The target, an RNA-binding protein from Methanosarcina: MPIETYLIKVAETATALQVQGILKAVLGSGGRIEMVAGRTIIASLDSSSAEIVRKTQGVALAGGINFRGRKVPKIVKKVSDEKQAGS

The starting antibody Fv: VH: QVQLVQSGAEVKKPGASVKVSCKASGYTFTRHIMHWVRQAPGQGLEWMGYIIPHSGKTSYHQNFKDRVTMTRDTSISTAYMELSRLRSDDTAVYYCARLGPGGGSISAFDIWGQGTTVTVSS VL: DIVMSQSPSSLSASVGDRVTITCKSSQSIYESDLYINLLAWYQQKPGKSPKLLIYWASSLESGVPDRFSGSGSGTDFTLTISSLQPEDFATYYCQQSYSSRTFGQGTKLEIK

Modelled complex:
Amino acid sequence: MPIETYLIKVAETATALQVQGILKAVLGSGGRIEMVAGRTIIASLDSSSAEIVRKTQGVALAGGINFRGRKVPKIVKKVSDEKQAGS
Amino acid sequence: QVQLVQSGAEVKKPGASVKVSCKASGYTFTRHIMHWVRQAPGQGLEWMGYIIPHSGKTSYHQNFKDRVTMTRDTSISTAYMELSRLRSDDTAVYYCARLGPGGGSISAFDIWGQGTTVTVSS
Amino acid sequence: DIVMSQSPSSLSASVGDRVTITCKSSQSIYESDLYINLLAWYQQKPGKSPKLLIYWASSLESGVPDRFSGSGSGTDFTLTISSLQPEDFATYYCQQSYSSRTFGQGTKLEIK
């Protein structure tokens, strides 16, 4: 299964434990958290893993991202790269 | 099994350099950031920096920035840490540590090498 | 750097005791977009490399016994061993990853 980029929307009602559960589902499936902006998570997943994530409590949607007819979401925070030290 | 195997103990004189290797096996080397941490005798853990294996990009703690160089060879799944201009207070065990799957700051060090003892004495 | 202060520096306890170790950061290490505290706990036995116990302050690493637990948020964190075993004799370190990475100075746990 090819690895693709997915947009995951966290439900407004999601609890902190549910958000952690979503992160565990992505990471446990061999995925990677690329970026986070508020309730939007950008992740690298295969389609079978994306289905598992879609069914996780607190996920409002999980859909593949492509450039045909769509804009890439504005990402204000990277997670996959180590942050620089400092203020 | 996932493991990190480091090169053997080194004895160096002040002013010399040391290069420690860390060979990864059992996982995709380029998918995980590699960190280096040292521990002086009887002391705590001191973070030194990291290398991103797929790009070769590095980030060093300010205390080591002018003396440390981290590199890797992706063809043999091996990371390297070189510390130059050694002083007696560089005597320590040096560890490589793998950053856990899928993340930067959200991940912790899930696999550690066995450590390499570097002794700097006149 | 964010300073991580552990307390106590050392303690002695008996097999079966409940043990708590605290870790305090000089500033909040809470990642609000993800609702996680960027804090890990490691165990190090003499002559051995560290072993990850807890991540995100309270999540147990796979293969770690469930007598280990973590709690706290923001700046104040606790590692608890609910019933101390002889193999838990070790030094314990907290680590933040909010800004760079820094370790606490360590807490040495000795068995009476």

HC and LC mark the antibody's heavy and light chains, each numbered sequentially rather than by an antibody scheme. Every structure and outcome here came from computational prediction, with nothing measured in an assay.

In the starting model, LC CDR1 and CDR2 lay against a target helix carrying Gln20, Leu23, Lys24 and Leu27. HC Ile106, in CDR3, sat among the hydrophobic target residues Leu27, Ile33 and Val79. The target's charged C-terminal tail ran alongside, with its Lys77 paired to LC Glu31 and its Glu82 to LC Arg101. Each step below modified the best design up to that point, called the parent sequence.

Step 1 changed HC Arg31 to Ile and LC Ile36 to Leu. The arginine had hydrogen-bonded to the backbone of target Gly30, and the isoleucine had rested against target Gln20 and Leu23. The result was a large predicted loss. No reliable pose emerged, so the missing hydrogen bond and the altered side-chain branching were both only possible causes.

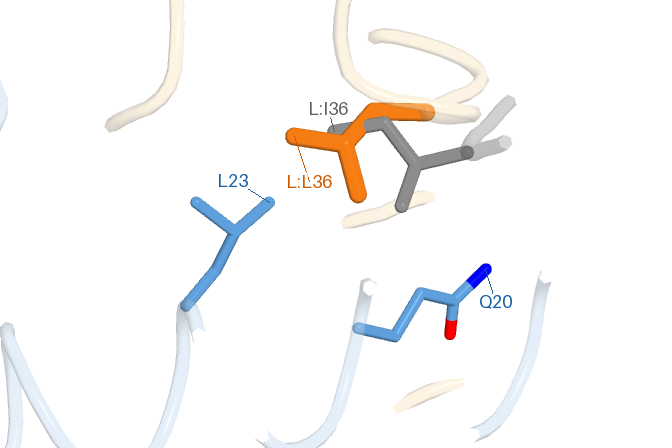
LC Ile36 to Leu beside target Gln20 and Leu23, with the old side chain in gray, the new one in orange and target residues in blue. In every panel, a dashed line is a polar contact in that particular model; only those that persist from model to model count as bonds in the text.

Step 2 combined HC Ser105 to Tyr with LC Trp56 to Ser. The serine had grazed target Val79 and Glu82, while the tryptophan had covered target Gln20, Leu23, Lys24 and Leu27. This variant was predicted to bind far more weakly and could not be placed with confidence. Removing a broad ring from the helix was a likely cost, though tyrosine may also have crowded the tail.

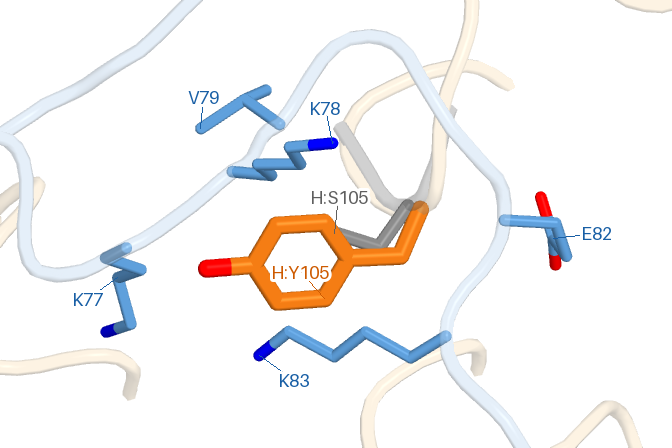
HC Ser105 to Tyr, overlaid on the parent's pose, near target Lys77, Val79 and Glu82.

Step 3 changed HC Gly104 to Ile and HC Ser105 to Thr, CDR3 neighbors that had only brushed the target stretch from Val79 to Glu82. The pair was expected to reduce affinity. The pose was uncertain, but adjacent beta-branched residues could have restricted the loop's backbone.

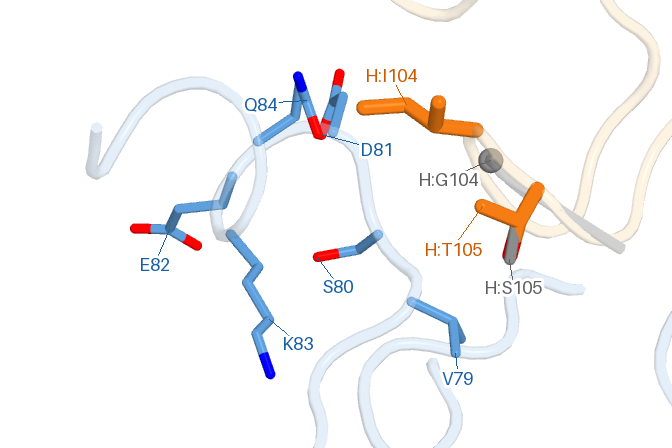
HC Gly104 to Ile and HC Ser105 to Thr along target Val79 to Gln84.

Step 4 tried HC Ile106 to Phe and LC Ile36 to Val. The former had contacted target Leu27, Ile33 and Val79, and the latter target Gln20 and Leu23. The changes were predicted to weaken binding greatly, and they left no dependable pose. Both positions stayed hydrophobic, which suggested that size and shape mattered at one or both.

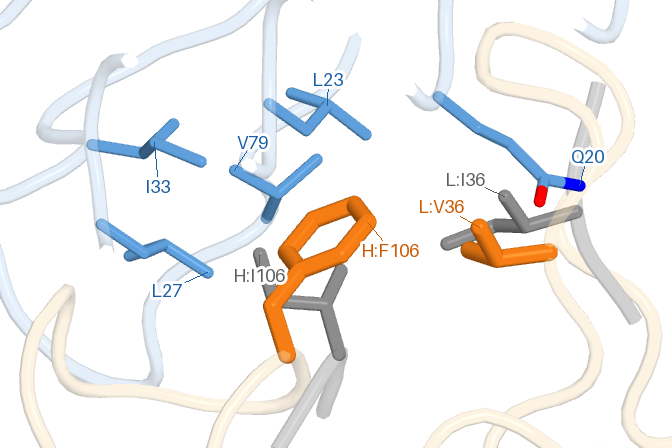
HC Ile106 to Phe and LC Ile36 to Val among target Gln20, Leu23, Leu27, Ile33 and Val79.

Step 5 paired HC Ser59 to Asn with HC Ile106 to Thr. The CDR2 serine had hydrogen-bonded to target Gln84, and the isoleucine had occupied the hydrophobic patch around target Ile33. The variant was far inferior by the score, with its placement unresolved. Threonine kept the branching but introduced a hydroxyl, plausibly a poor match for such nonpolar surroundings.

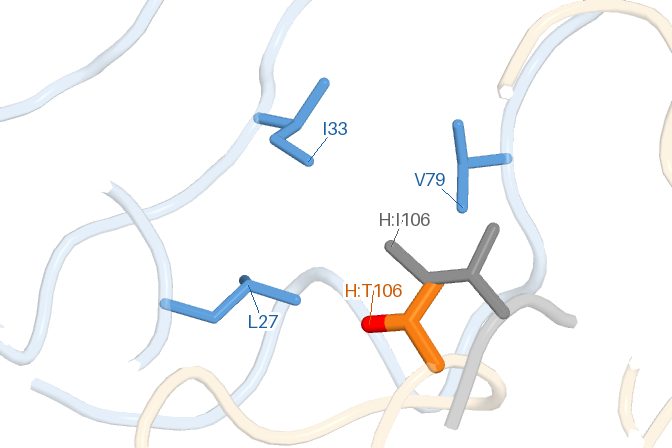
HC Ile106 to Thr facing target Leu27, Ile33 and Val79.

Step 6 changed HC Gly104 to Ile and LC Ser99 to Gly. The glycine had skimmed the target's tail, while the CDR3 serine had no consistent target contact. A predicted loss followed, again without a trustworthy pose. Sharing HC Ile104 with step 3 made that residue the main suspect, although it was never tested alone.

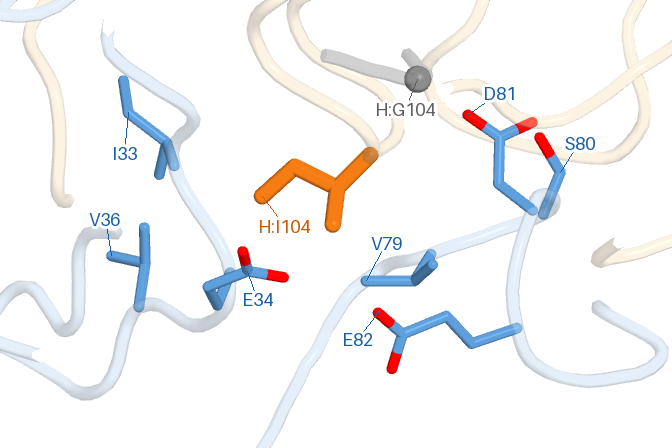
HC Gly104 to Ile near target Ile33, Val36 and Val79 to Glu82.

Step 7 made two CDR3 changes, HC Pro101 to Phe and HC Ile106 to Gly. The proline had lightly touched target Leu27, part of the patch the isoleucine covered. The combination was expected to reduce affinity sharply. The complex was too uncertain to read, but glycine would have left no side chain to fill that patch, and the added ring may have been hard to accommodate.

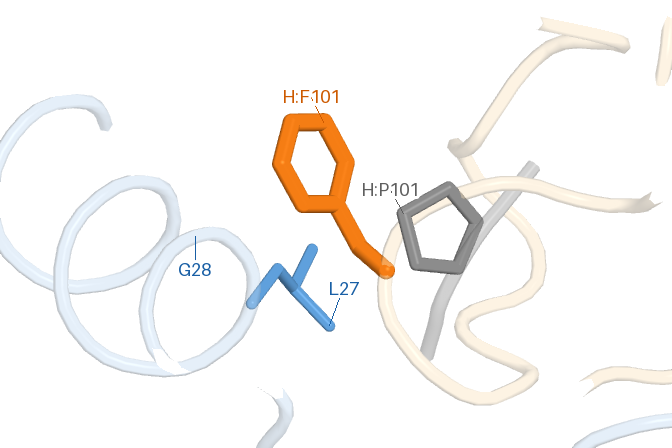
HC Pro101 to Phe beside target Leu27 and Gly28.

Step 8 changed HC Ile33 to Asp and LC Ser59 to Asp. The CDR1 isoleucine had made marginal contact with target Ser80 and Glu82, and the CDR2 serine had hydrogen-bonded to target Lys24. This design was predicted to bind more tightly and became the parent sequence. HC Asp33 formed a salt bridge with target Arg32, and LC Asp59 formed one with target Lys24. HC Tyr50 and LC Arg101 also shifted contacts from target Glu82 to Asp81. Complementing the target's basic residues probably helped, though neither aspartate could be credited separately.

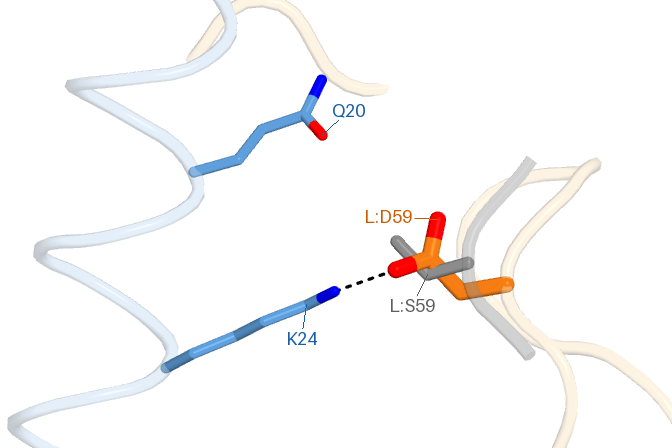
LC Ser59 to Asp next to target Gln20 and Lys24.

Step 9 tried LC Leu34 to Trp and LC Arg101 to His. The leucine had nestled against target Leu23 and Val36, and the arginine had been salt-bridged to target Asp81. The predicted loss was large. The pose shifted, and although tryptophan still reached the same partners, histidine made no stable contact. Being shorter and mostly neutral, it was probably a poor substitute for arginine, and the tryptophan's bulk may have contributed to the shift.

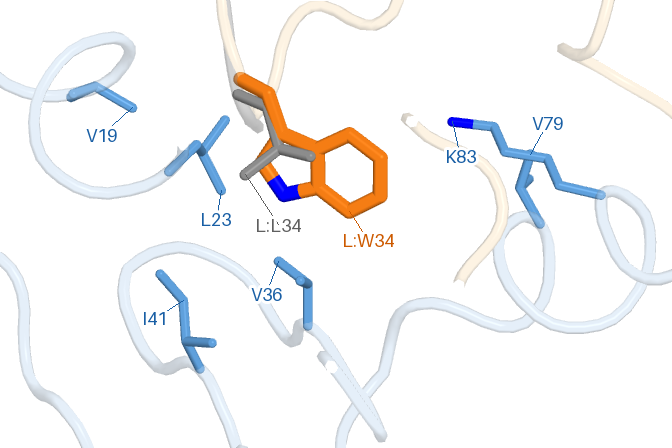
LC Leu34 to Trp among target Val19, Leu23, Val36 and Ile41.

Step 10 combined HC Ser59 to Asn with LC Tyr35 to Asn. The serine by then only grazed target Glu82. The tyrosine had lain on target Ala16 and Val19, with a hydrogen bond to target Arg39 and a backbone one to target Gln20. Binding was predicted to be much weaker, and no convincing pose was found. Losing the ring's packing was a plausible cause, but HC Asn59 had also appeared in step 5 and could not be cleared.

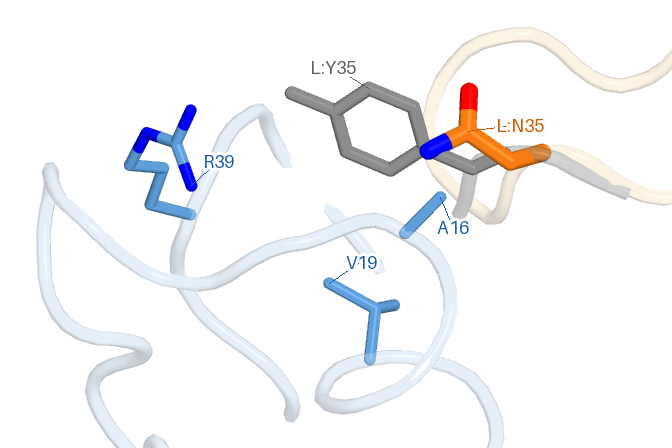
LC Tyr35 to Asn near target Ala16, Val19 and Arg39.

Step 11 changed HC Gly102 to Asp and LC Asp33 to Leu. The glycine had shared a backbone hydrogen bond with target Ile33. The aspartate had touched target Val36, bonded to the backbone of target Gly38 and paired with target Lys77. By the score, the variant was far inferior. HC Asp102 had no steady partner, while LC Leu33 lay against target Val36 and Lys77 without the polar bonds. Nonpolar contact apparently did not make up for what the two positions lost.

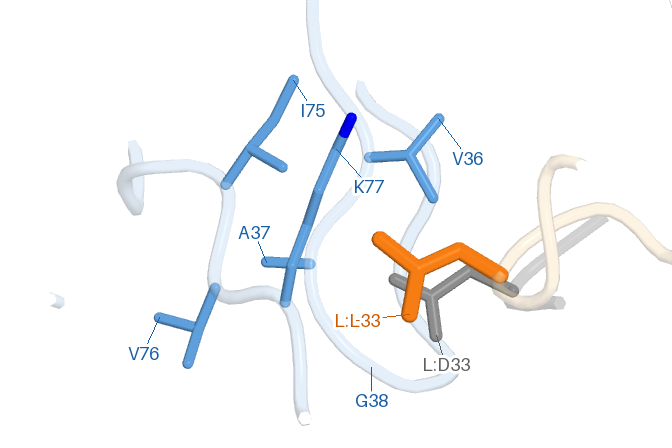
LC Asp33 to Leu beside target Val36, Gly38 and Lys77.

Step 12 changed LC Glu31 to Asp and LC Asp59 to Lys, whose salt bridges had gone to target Lys77 and Lys24, respectively. This was predicted to weaken binding. In a shifted pose, LC Asp31 lost steady contact, LC Lys59 hydrogen-bonded to target Gln20 instead, and LC Asp33 lost its own bridge to target Lys77. The shorter acid probably lacked reach, and the new lysine may have been repelled by target Lys24.

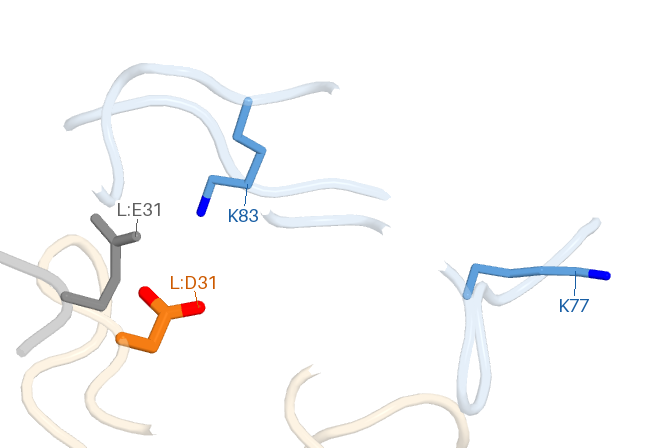
LC Glu31 to Asp with target Lys77 and Lys83.

Step 13 tried HC Ile106 to Leu and LC Tyr35 to Phe. In the parent sequence, the isoleucine had contacted target Ile33 and Val79, and the tyrosine had spanned target Ala16, Val19, Gln20 and Arg39. The pair was expected to reduce affinity. Both replacements kept their partners, except that phenylalanine had no hydroxyl for target Arg39. Nearby, HC Pro101 slipped off target Leu27 and LC Asp33 off target Val36. The lost bond or the looser fit could have explained the result.

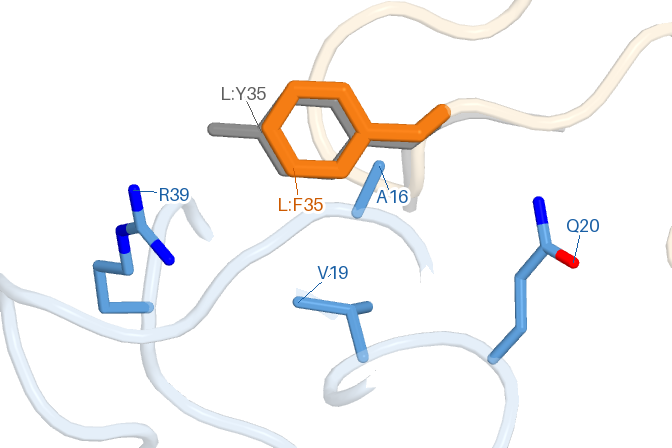
LC Tyr35 to Phe against target Ala16, Val19, Gln20 and Arg39.

Step 14 changed HC Pro101 to Thr and LC Leu34 to Thr. The proline had leaned on target Leu27, and the leucine on target Leu23 and Val36. Predicted affinity was essentially unchanged, so the parent sequence stayed. HC Thr101 bonded to the backbone of target Leu27 and touched target Gly30, while LC Thr34 kept the leucine's partners. The new contacts may have offset losses elsewhere, including the bridge from LC Asp33 to target Lys77.

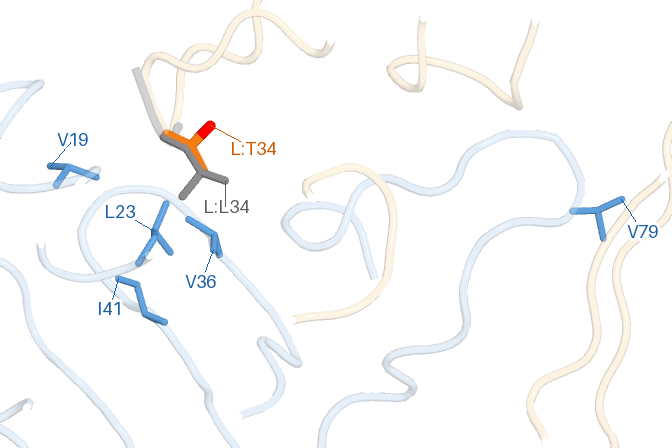
LC Leu34 to Thr near target Leu23, Val36 and Ile41.

Step 15 paired HC Tyr50 to Asn with LC Ser100 to Gly. The CDR2 tyrosine had pressed against target Asp81, and the CDR3 serine had brushed target Asp81 and Ala85. The outcome was a predicted gain, and both changes were carried forward. HC Asn50 only grazed target Asp81, as LC Gly100 did target Gln84, and HC Asp33 came close to the like charge of target Asp81. These contacts did not explain the gain, though smaller residues may have given the tail more room.

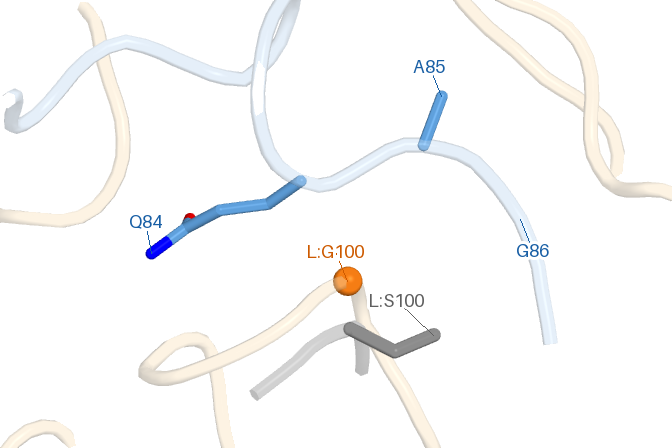
LC Ser100 to Gly beside target Gln84, Ala85 and Gly86.

Step 16 changed HC His54 to Tyr and HC Ser105 to Gly. The CDR2 histidine had no regular target contact, and the serine had hydrogen-bonded to the backbone of target Val79 through both its backbone and its side chain. The changes were expected to enhance affinity and were kept. HC Tyr54 reached target Ile3, and HC Gly105 retained the backbone bond. HC Arg31 gained contact with target Ile3 and a salt bridge to target Asp46, while HC Ile52 met target Arg32. This wider footprint may have outweighed the backbone bonds that HC Gly102 lost to target Gly31 and Ile33.

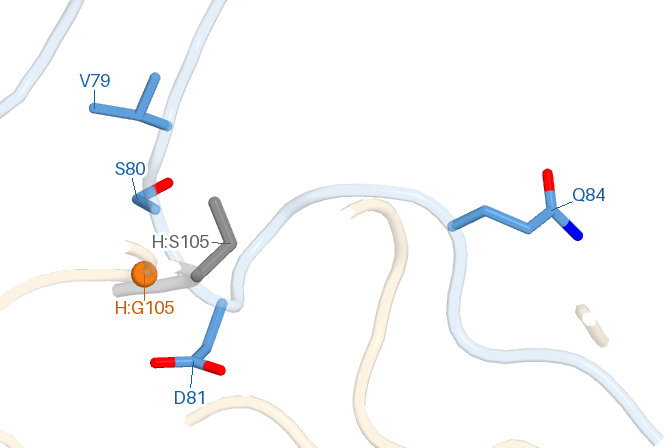
HC Ser105 to Gly along target Val79, Ser80, Asp81 and Gln84.

The step 16 design was the best overall and was predicted to bind far more tightly than the start, with a confidently modelled interface. It carried HC Asp33, Asn50, Tyr54 and Gly105, together with LC Asp59 and Gly100.

Its sequence: VH: QVQLVQSGAEVKKPGASVKVSCKASGYTFTRHDMHWVRQAPGQGLEWMGNIIPYSGKTSYHQNFKDRVTMTRDTSISTAYMELSRLRSDDTAVYYCARLGPGGGGISAFDIWGQGTTVTVSS VL: DIVMSQSPSSLSASVGDRVTITCKSSQSIYESDLYINLLAWYQQKPGKSPKLLIYWASDLESGVPDRFSGSGSGTDFTLTISSLQPEDFATYYCQQSYSGRTFGQGTKLEIK

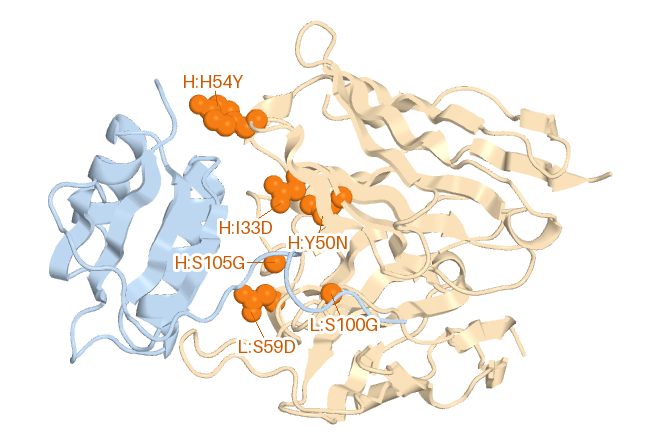
The whole final complex, with the target in pale blue, the antibody in pale orange and side chains that differ from the start as orange spheres.

For this target, the predictions favored a closely fitted hydrophobic center ringed by complementary charges, although every change came paired, so single-position preferences remained inferences. The center called for isoleucine at HC 106 against target Leu27, Ile33 and Val79, with LC Tyr35, Ile36 and Trp56 covering the helix. Around it, the favored acids were HC Asp33 for target Arg32, LC Asp59 for target Lys24, LC Glu31 for target Lys77 and LC Asp33 for the backbone of target Gly38. HC Arg31 and LC Arg101 answered target Asp46 and Asp81, respectively.

The predictions also favored a glycine-rich HC CDR3 bonding through its backbone, smaller residues at HC 50 and LC 100 beside the tail, and an aromatic at HC 54 near target Ile3. HC 101 and LC 34 tolerated threonine together. The changes to avoid were reshaping HC Ile106, adding bulk at HC Gly102 or Gly104, stripping the LC aromatics from the helix, and shortening, neutralizing or reversing the side chains that formed salt bridges.